# Reshaping a minibinder against Arp2/3 complex subunit 5

A tyrosine stood in the middle of the site, offering an aromatic face to nonpolar side chains and a hydroxyl group to polar ones. It belonged to the target, actin-related protein 2/3 complex subunit 5 from Basidiomycota, part of the machinery that nucleates branched actin filaments.

Target sequence: MDSAYRKIDIDLYDQDALKEDELYEHDPRSAEEMLSDAQSKTQQARSLLARADVPAVLQLLLTSPPYGPPSPTLQKAQSLILSTIIETLSTTRTSDIPSILSNLNSDQLDWLMKYIYKSMSLITMDSNTPSAVLLNWHEKLTELSGTGSIVRVMTDRRRA

Starting minibinder, 89 residues: VKKEIKAMKKFLKELAKYDPNMEIMLKMFKKDVKILTKAGASDKELMANIKLNLRSISANVKNQAKASDSPAAKAMLALLKHYLRHHHH

A model of the two together, with the target as the first chain:
Amino acid sequence: MDSAYRKIDIDLYDQDALKEDELYEHDPRSAEEMLSDAQSKTQQARSLLARADVPAVLQLLLTSPPYGPPSPTLQKAQSLILSTIIETLSTTRTSDIPSILSNLNSDQLDWLMKYIYKSMSLITMDSNTPSAVLLNWHEKLTELSGTGSIVRVMTDRRRA
Amino acid sequence: VKKEIKAMKKFLKELAKYDPNMEIMLKMFKKDVKILTKAGASDKELMANIKLNLRSISANVKNQAKASDSPAAKAMLALLKHYLRHHHH
Repeated sequence: MDSAYRKIDIDLYDQDALKEDELYEHDPRSAEEMLSDAQSKTQQARSLLARADVPAVLQLLLTSPPYGPPSPTLQKAQSLILSTIIETLSTTRTSDIPSILSNLNSDQLDWLMKYIYKSMSLITMDSNTPSAVLLNWHEKLTELSGTGSIVRVMTDRRRA
Repeated sequence: VKKEIKAMKKFLKELAKYDPNMEIMLKMFKKDVKILTKAGASDKELMANIKLNLRSISANVKNQAKASDSPAAKAMLALLKHYLRHHHH
């Protein structure tokens, strides 16, 4: 029966959602609101980068990042945040990473890890993509956050 | 899960023959496994980490194949299809 098959599929997705309901239901913004917020944040981030204030950039970009059902508007918001994060990570000296990470809270560290894995999907052999930069940040981030961050990224339904 | 970890490492080494950035992704995967194993992660958690890394690598290989007709991009796509038929879940 179609109902039994549909119920099994629905229960599988519902079980994942139920485990994380308390964590992701803070701000049900529209995609347009998230794009507007992303545009404002990326503009502010460029000013902060000009002053080399990387902790402030990451605190700003990793607070309430855009997520939700895919749409062209949401994807534009996500791309703006991602590209600005990649630029920020690329301009940071490896020796500065531990102190910068110490300024981020647990939720911000988890989002940063999500963006690192998302960035892996964009690196190409034809680009001068800073793949070594991603490795440096990943190494320092896992040293700080341990297994908890990796597990939360693997299971969190809020996707970068 | 040890067999799946070895298969993922082999897969990334095969990809690295065509795209040196895959060597970086292999190092990241090895670090993930090292940290999880040191902390006593379950087989379930290790398999979830394989899926996390595979999601990023798959998207990368597919994106490169869409962007380019190069023999390297096609070879990596073929390697991905072979890996998914035999190793993924």

All structures and binding effects here were computed, and would need experiments to confirm them.

The binder laid its helices 2 and 3 across that tyrosine, Y117, and the target's nearby M120. On one side lay a target loop containing I123, T124 and M125, and on the other a helical patch containing T147, I150 and M154. Each mutant was built from, and compared with, the parent sequence, meaning the best design at that point. Every swap was in the binder.

## Around the target's loop and along binder helix 2

M22A left the binder's predicted hold on the target about as it was. Neither methionine nor alanine made lasting contact with the target from this helix 2 position, which probably explained why shortening the side chain mattered so little. The starting design remained the parent sequence.

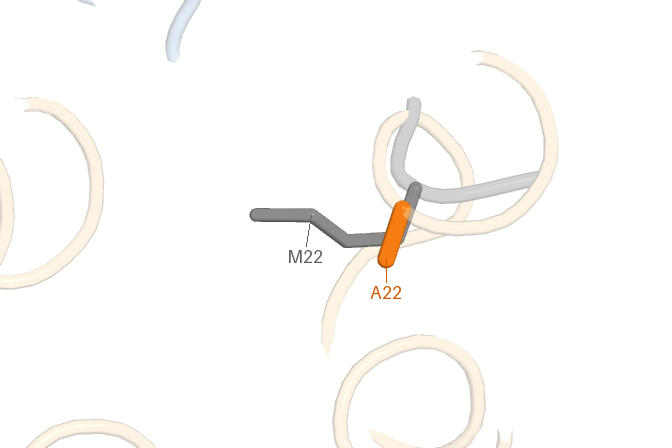
M22A, with the old side chain gray and the new one orange; target residues, blue in these close-ups, were too distant to be drawn here. The close-ups each come from a single predicted structure, whose polar contacts are dashed; the description keeps to bonds found in a majority of the models.

In the Q64E mutant, predicted recognition of the target was far poorer than in the parent sequence. The glutamine, in helix 3, had rested against target T124. Glutamate instead lay against target M125 and hydrogen-bonded to its backbone. The two side chains are nearly the same shape, so charge was the likely problem: drawing a carboxylate partly out of water can cost more than a hydrogen bond repays.

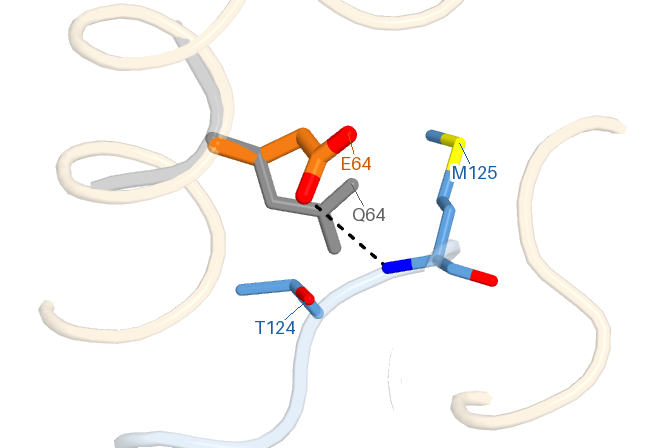
Q64E beside target T124 and M125, with the old binder laid onto the new pose.

N21Q+Q64E produced much looser predicted binding. At the start of helix 2, the binder's N21 had nestled against target I123 and S131, hydrogen-bonding to S131 and to the backbone of T124. The mutant could not be placed reliably, so its contacts were unknown. Since Q64E had been very damaging alone, the effect of lengthening the asparagine could not be read from this pair.

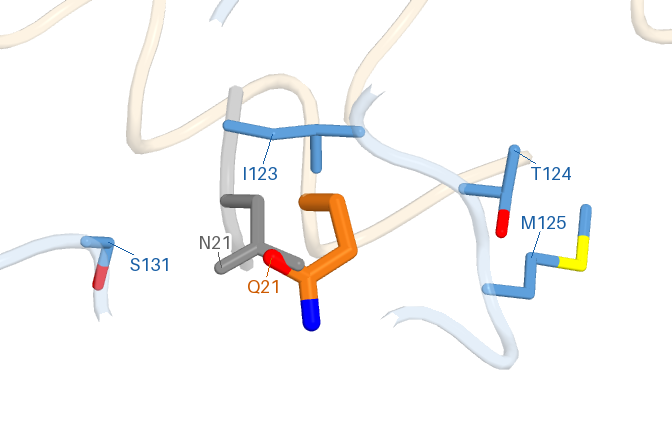
N21Q near target I123, T124, M125 and S131.

The computed verdict on K27R+A39S was reduced binding. Both helix 2 positions kept their partners: arginine lay against target L135 as lysine had, and serine against target T147 as alanine had. The contacts did not explain the loss or show which swap caused it.

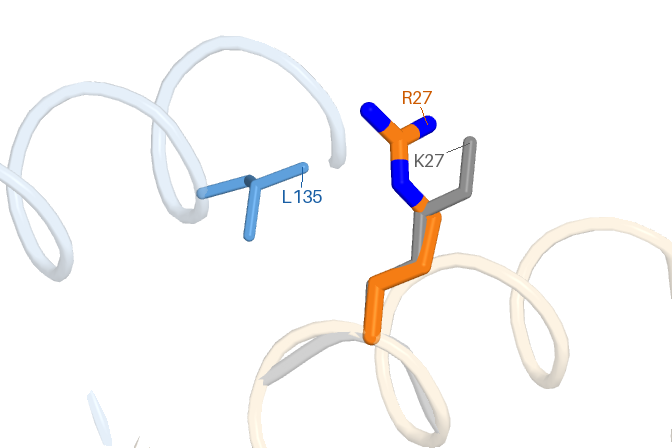
K27R beside target L135, with the old binder laid onto the new pose.

D19V+N49L was assessed next, and the prediction was a loss. Valine preserved the contact between the binder's loop and target M125. In helix 3, however, N49 had leaned on target M154, whereas leucine only grazed target I150. The binder's N21 also lost its hydrogen bonds to target T124 and S131. That indirect damage may have contributed, which is a reason to inspect unchanged residues too.

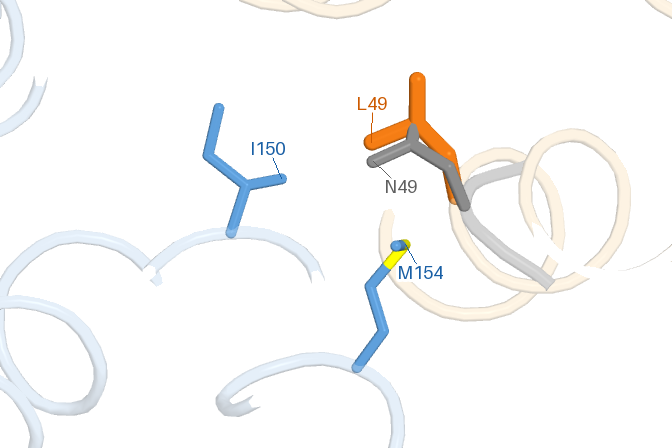
N49L with target I150 and M154, the old binder laid onto the new pose.

Applied to the parent sequence, D19L+N21P+I24H+A72W was predicted to disfavor binding strongly. The binder's D19 and A72 had both met target M125, while its I24 had covered target S131, A132 and L135. No dependable arrangement emerged for the mutant. Proline lacks the hydrogen-bonding amide of asparagine, histidine is more polar than isoleucine, and tryptophan needs far more room than alanine, so several causes were plausible.

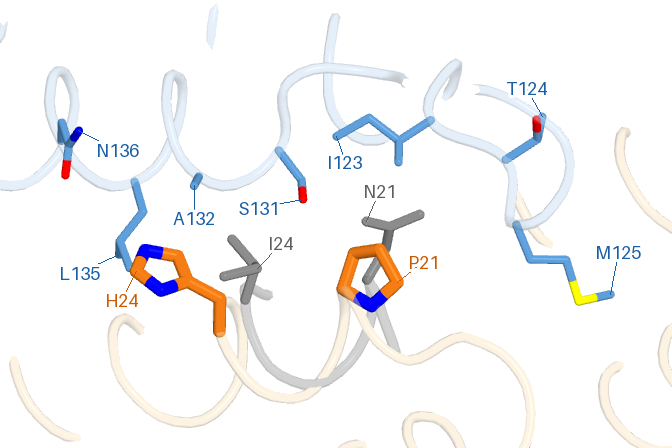
I24H and N21P laid onto the earlier pose, near target residues including I123, T124, S131, A132 and L135.

## The face formed by binder helices 2 and 3

With L52V, the modelled grip on the target stayed about the same. The helix 3 leucine had touched target Y117, V153 and M154. The shorter valine let go of V153 but kept the others, suggesting that a smaller nonpolar side chain could do the job. The swap was not carried forward.

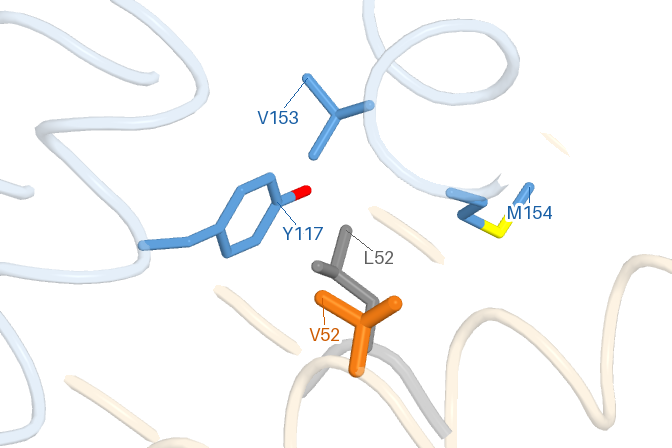
L52V with target Y117, V153 and M154.

Recognition of the target by D19L+I35M+L36V+N60D was predicted to be far poorer, and the mutant had no trustworthy placement. In the parent sequence, I35 had met target T142, L36 had met target T147 and I150, and N60 had hydrogen-bonded to the target backbone at M120 and I123. Aspartate cannot donate hydrogen bonds from its side chain as asparagine does, making N60D a reasonable suspect, although no mutant tested it alone.

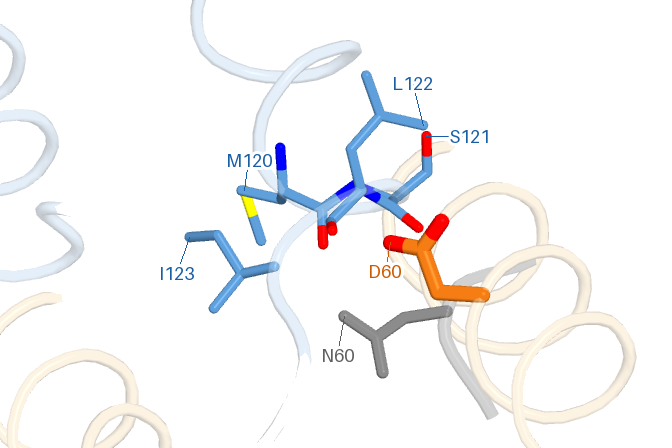
N60D laid onto the earlier pose, with target M120, S121, L122 and I123.

R55L+S56D, both in helix 3, gave much looser computed binding. Leucine removed a positive charge that had sat near target R159, but found no stable partner. The binder's S56 had touched target M120 and hydrogen-bonded to the backbone of Y117, while aspartate lay against target S121 instead. The whole binder shifted, losing contacts with target I150, V153 and M154. A carboxylate may have been ill suited to this largely nonpolar spot, outweighing any relief from repulsion, but the swaps were not separated.

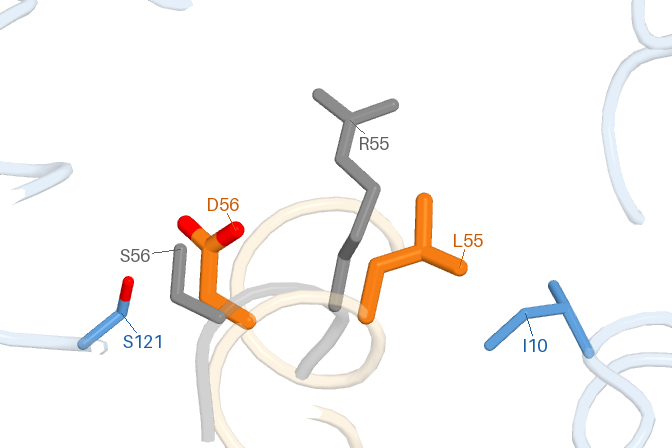
S56D and R55L with target I10 and S121, the old binder laid onto the new pose.

For L52K+S58A+N60L+Q64L, the predicted verdict was greatly reduced binding. Of these helix 3 positions, only 58 had lacked a regular target partner. Lysine put a charge where leucine had met target Y117, V153 and M154, and the new leucines removed amides that had faced the target's loop. With no reliable model of the complex, the loss could not be divided among them.

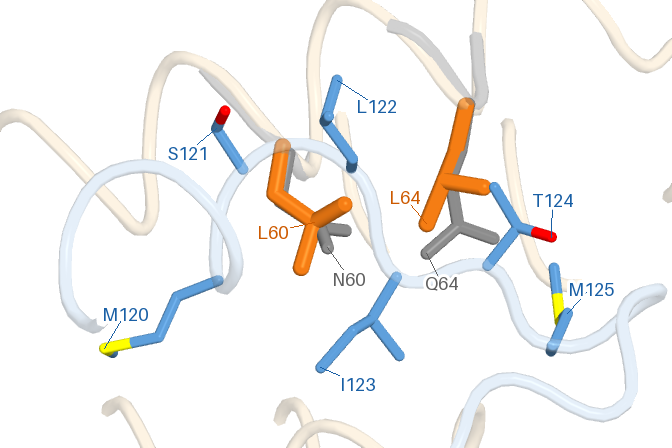
N60L and Q64L laid onto the earlier pose, alongside target residues M120 through M125.

D19E+M28L came out as a predicted loss. Glutamate still touched target M125. In helix 2, M28 had spanned target M120, L135 and H138; leucine kept the latter two but exchanged M120 for Y117. A flexible, unbranched methionine may have fitted this surface better, though the longer acid at binder position 19 could also have contributed.

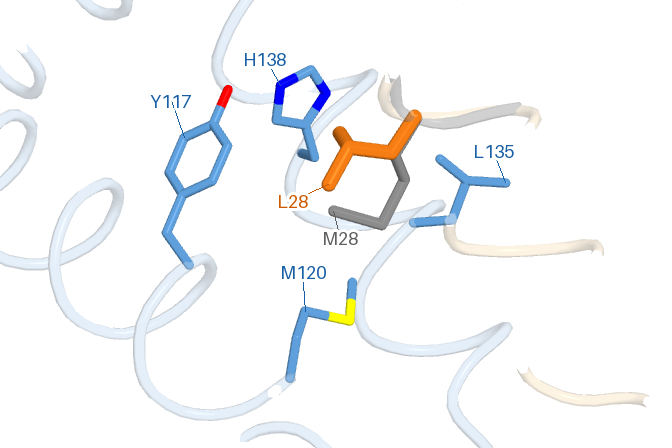
M28L among target Y117, M120, L135 and H138, with the old binder laid onto the new pose.

Introduced into the parent sequence, I35V+E45Q was predicted to favor binding. The helix 2 isoleucine had rested on target T142, while the smaller valine met T142, T147 and I150, perhaps because it seated more neatly. In helix 3, glutamine brushed target V151 and M154 just as glutamate had, but without bringing a charge near those nonpolar residues. Either swap could have helped, and both entered the new parent sequence.

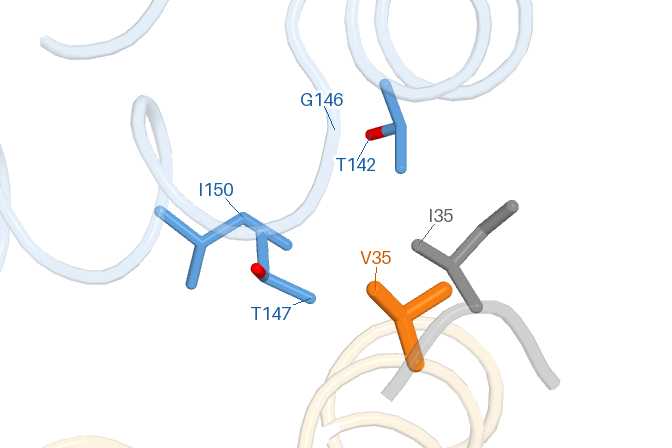
I35V with target T142, G146, T147 and I150.

E4A+I24E+K44R+L52K left the expected hold far looser than that of the updated parent sequence, and the binder's position became uncertain. Binder residues 4 and 44 had made no lasting target contact. The other swaps placed charges where I24 had covered target A132 and L135 and where L52 had covered target Y117, V153 and M154. Those seemed the likelier causes, although neither was isolated.

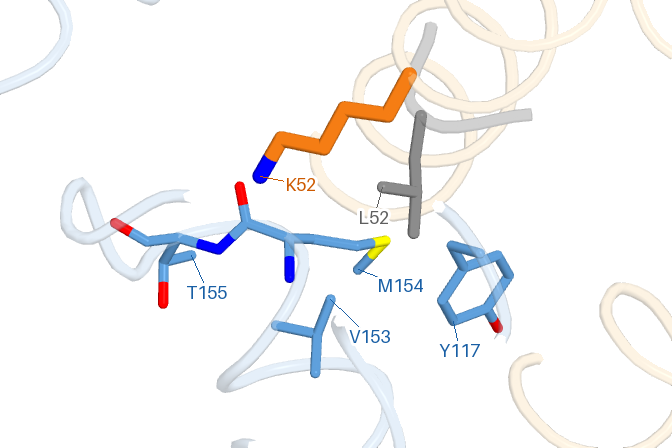
L52K laid onto the earlier pose, with target Y117, V153, M154 and T155.

## Target Y117 and the neighboring helix

In the K27R+N53E mutant, modelled recognition was far poorer. Arginine again kept the contact with target L135, and glutamate in helix 3 skimmed target Y117 and M120 as asparagine had. These similar contacts did not account for the loss. An acid near the nonpolar center may have been costly, but K27R had also appeared in an earlier losing pair.

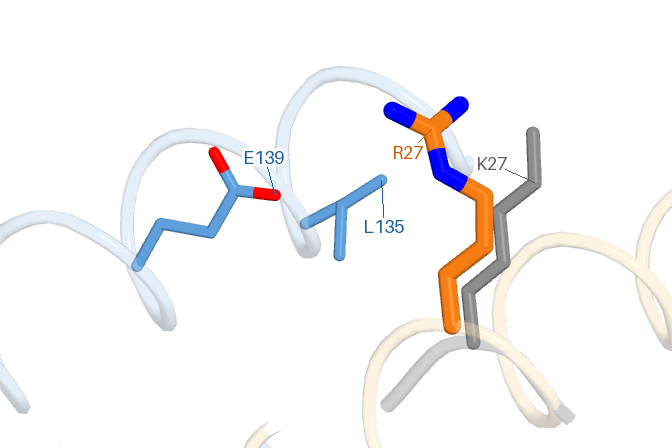
K27R with target L135 and E139.

N53H, compared with the parent sequence, produced tighter predicted binding. Where asparagine had only skimmed target Y117 and M120, histidine settled against Y117, and the binder's M28 gained contacts with target I116 and Y117. As a lone swap, N53H could be credited with the gain, plausibly because its flat, usually uncharged ring offered the tyrosine a broader surface. It joined I35V+E45Q in the parent sequence.

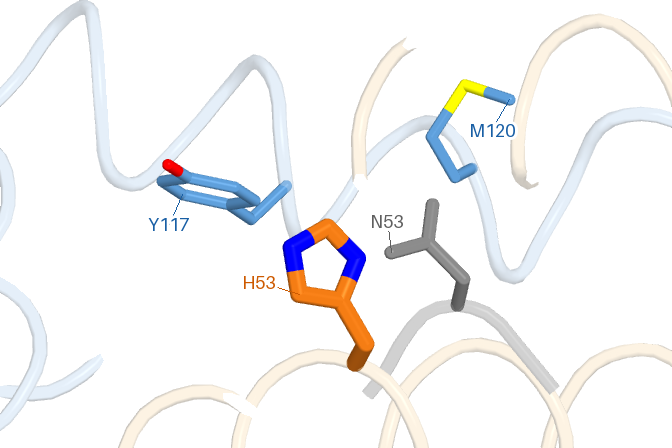
N53H beside target Y117 and M120.

The computed verdict on M8L+F11L+K31S+S56I was improved binding. The two helix 1 positions had no regular target partner before or after, and serine at binder position 31 retained only a faint touch on target H138. At binder position 56, isoleucine gave up serine's hydrogen bond to the backbone of target Y117 and pressed against Y117, M120 and S121. The binder's Q64 also gained a hydrogen bond to the backbone of target M125.

A preference for nonpolar bulk at position 56 would fit both this result and the loss with R55L+S56D, although neither mutant isolated it. All four swaps were carried forward.

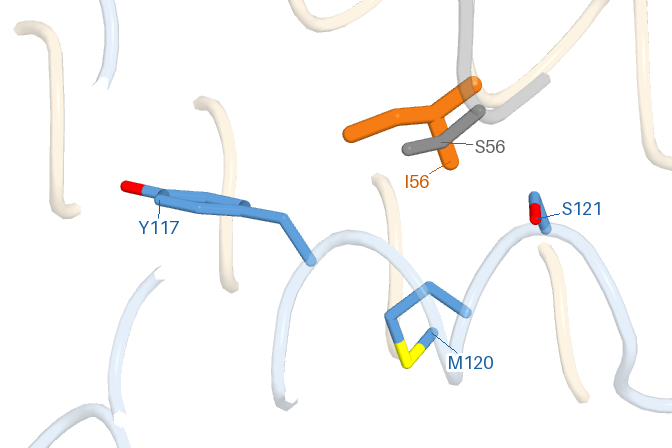
S56I with target Y117, M120 and S121.

N21E was evaluated, and the predicted verdict was a loss. Glutamate kept a hydrogen bond to target S131, but lost asparagine's snug fit against target I123 and S131 and its bond to the T124 backbone. The bond from binder Q64 to target M125 disappeared too. The short, neutral amide apparently suited this loop better than a longer acid, and the parent sequence kept N21.

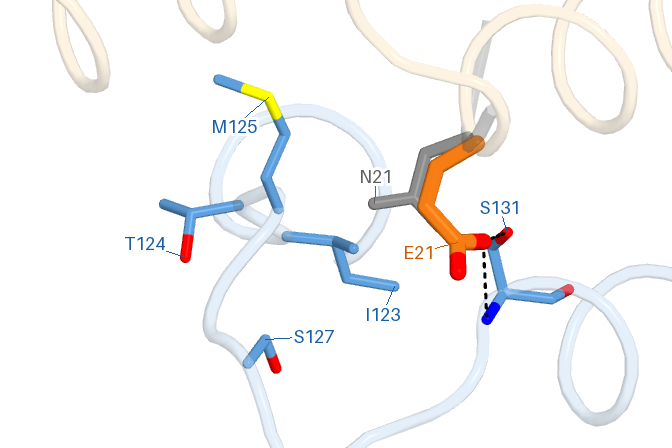
N21E with target I123, T124, M125, S127 and S131.

## The whole interface

The best design overall carried M8L+F11L+K31S+I35V+E45Q+N53H+S56I. It was predicted to bind far better than the starting design, and its interface was modelled with confidence.

Final sequence: VKKEIKALKKLLKELAKYDPNMEIMLKMFKSDVKVLTKAGASDKQLMANIKLHLRIISANVKNQAKASDSPAAKAMLALLKHYLRHHHH

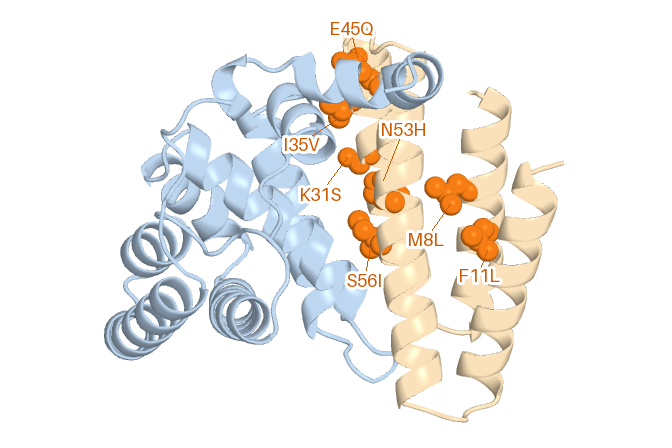
The final complex, with the target pale blue, the binder pale orange and the side chains that differed from the start as orange spheres.

At the center, the predictions favored uncharged, mostly nonpolar cover over target Y117 and M120: methionine at binder position 28, leucine or valine at 52, and isoleucine at 56. Histidine at 53 helped when introduced, although its contact with the tyrosine was not prominent in the final model. The binder's D32 hydrogen-bonded to target Y117 and H138 but was never varied, so its importance remained untested.

On the flanking helices, the favored design used aliphatic side chains, with binder I24 against target A132 and L135, and binder V35, L36 and A39 over the patch formed by target T142, T147 and I150. Along the target's loop it used neutral amides, with binder N21, N60 and Q64 all hydrogen-bonding to the target backbone.

What the predictions most consistently disfavored was new charge at these contacts. Single swaps showed this for glutamate at binder positions 21 and 64, and combined swaps suggested it at 24, 52, 53, 56 and 60. The preferred binder kept its amides against the loop and fitted uncharged side chains closely around the tyrosine.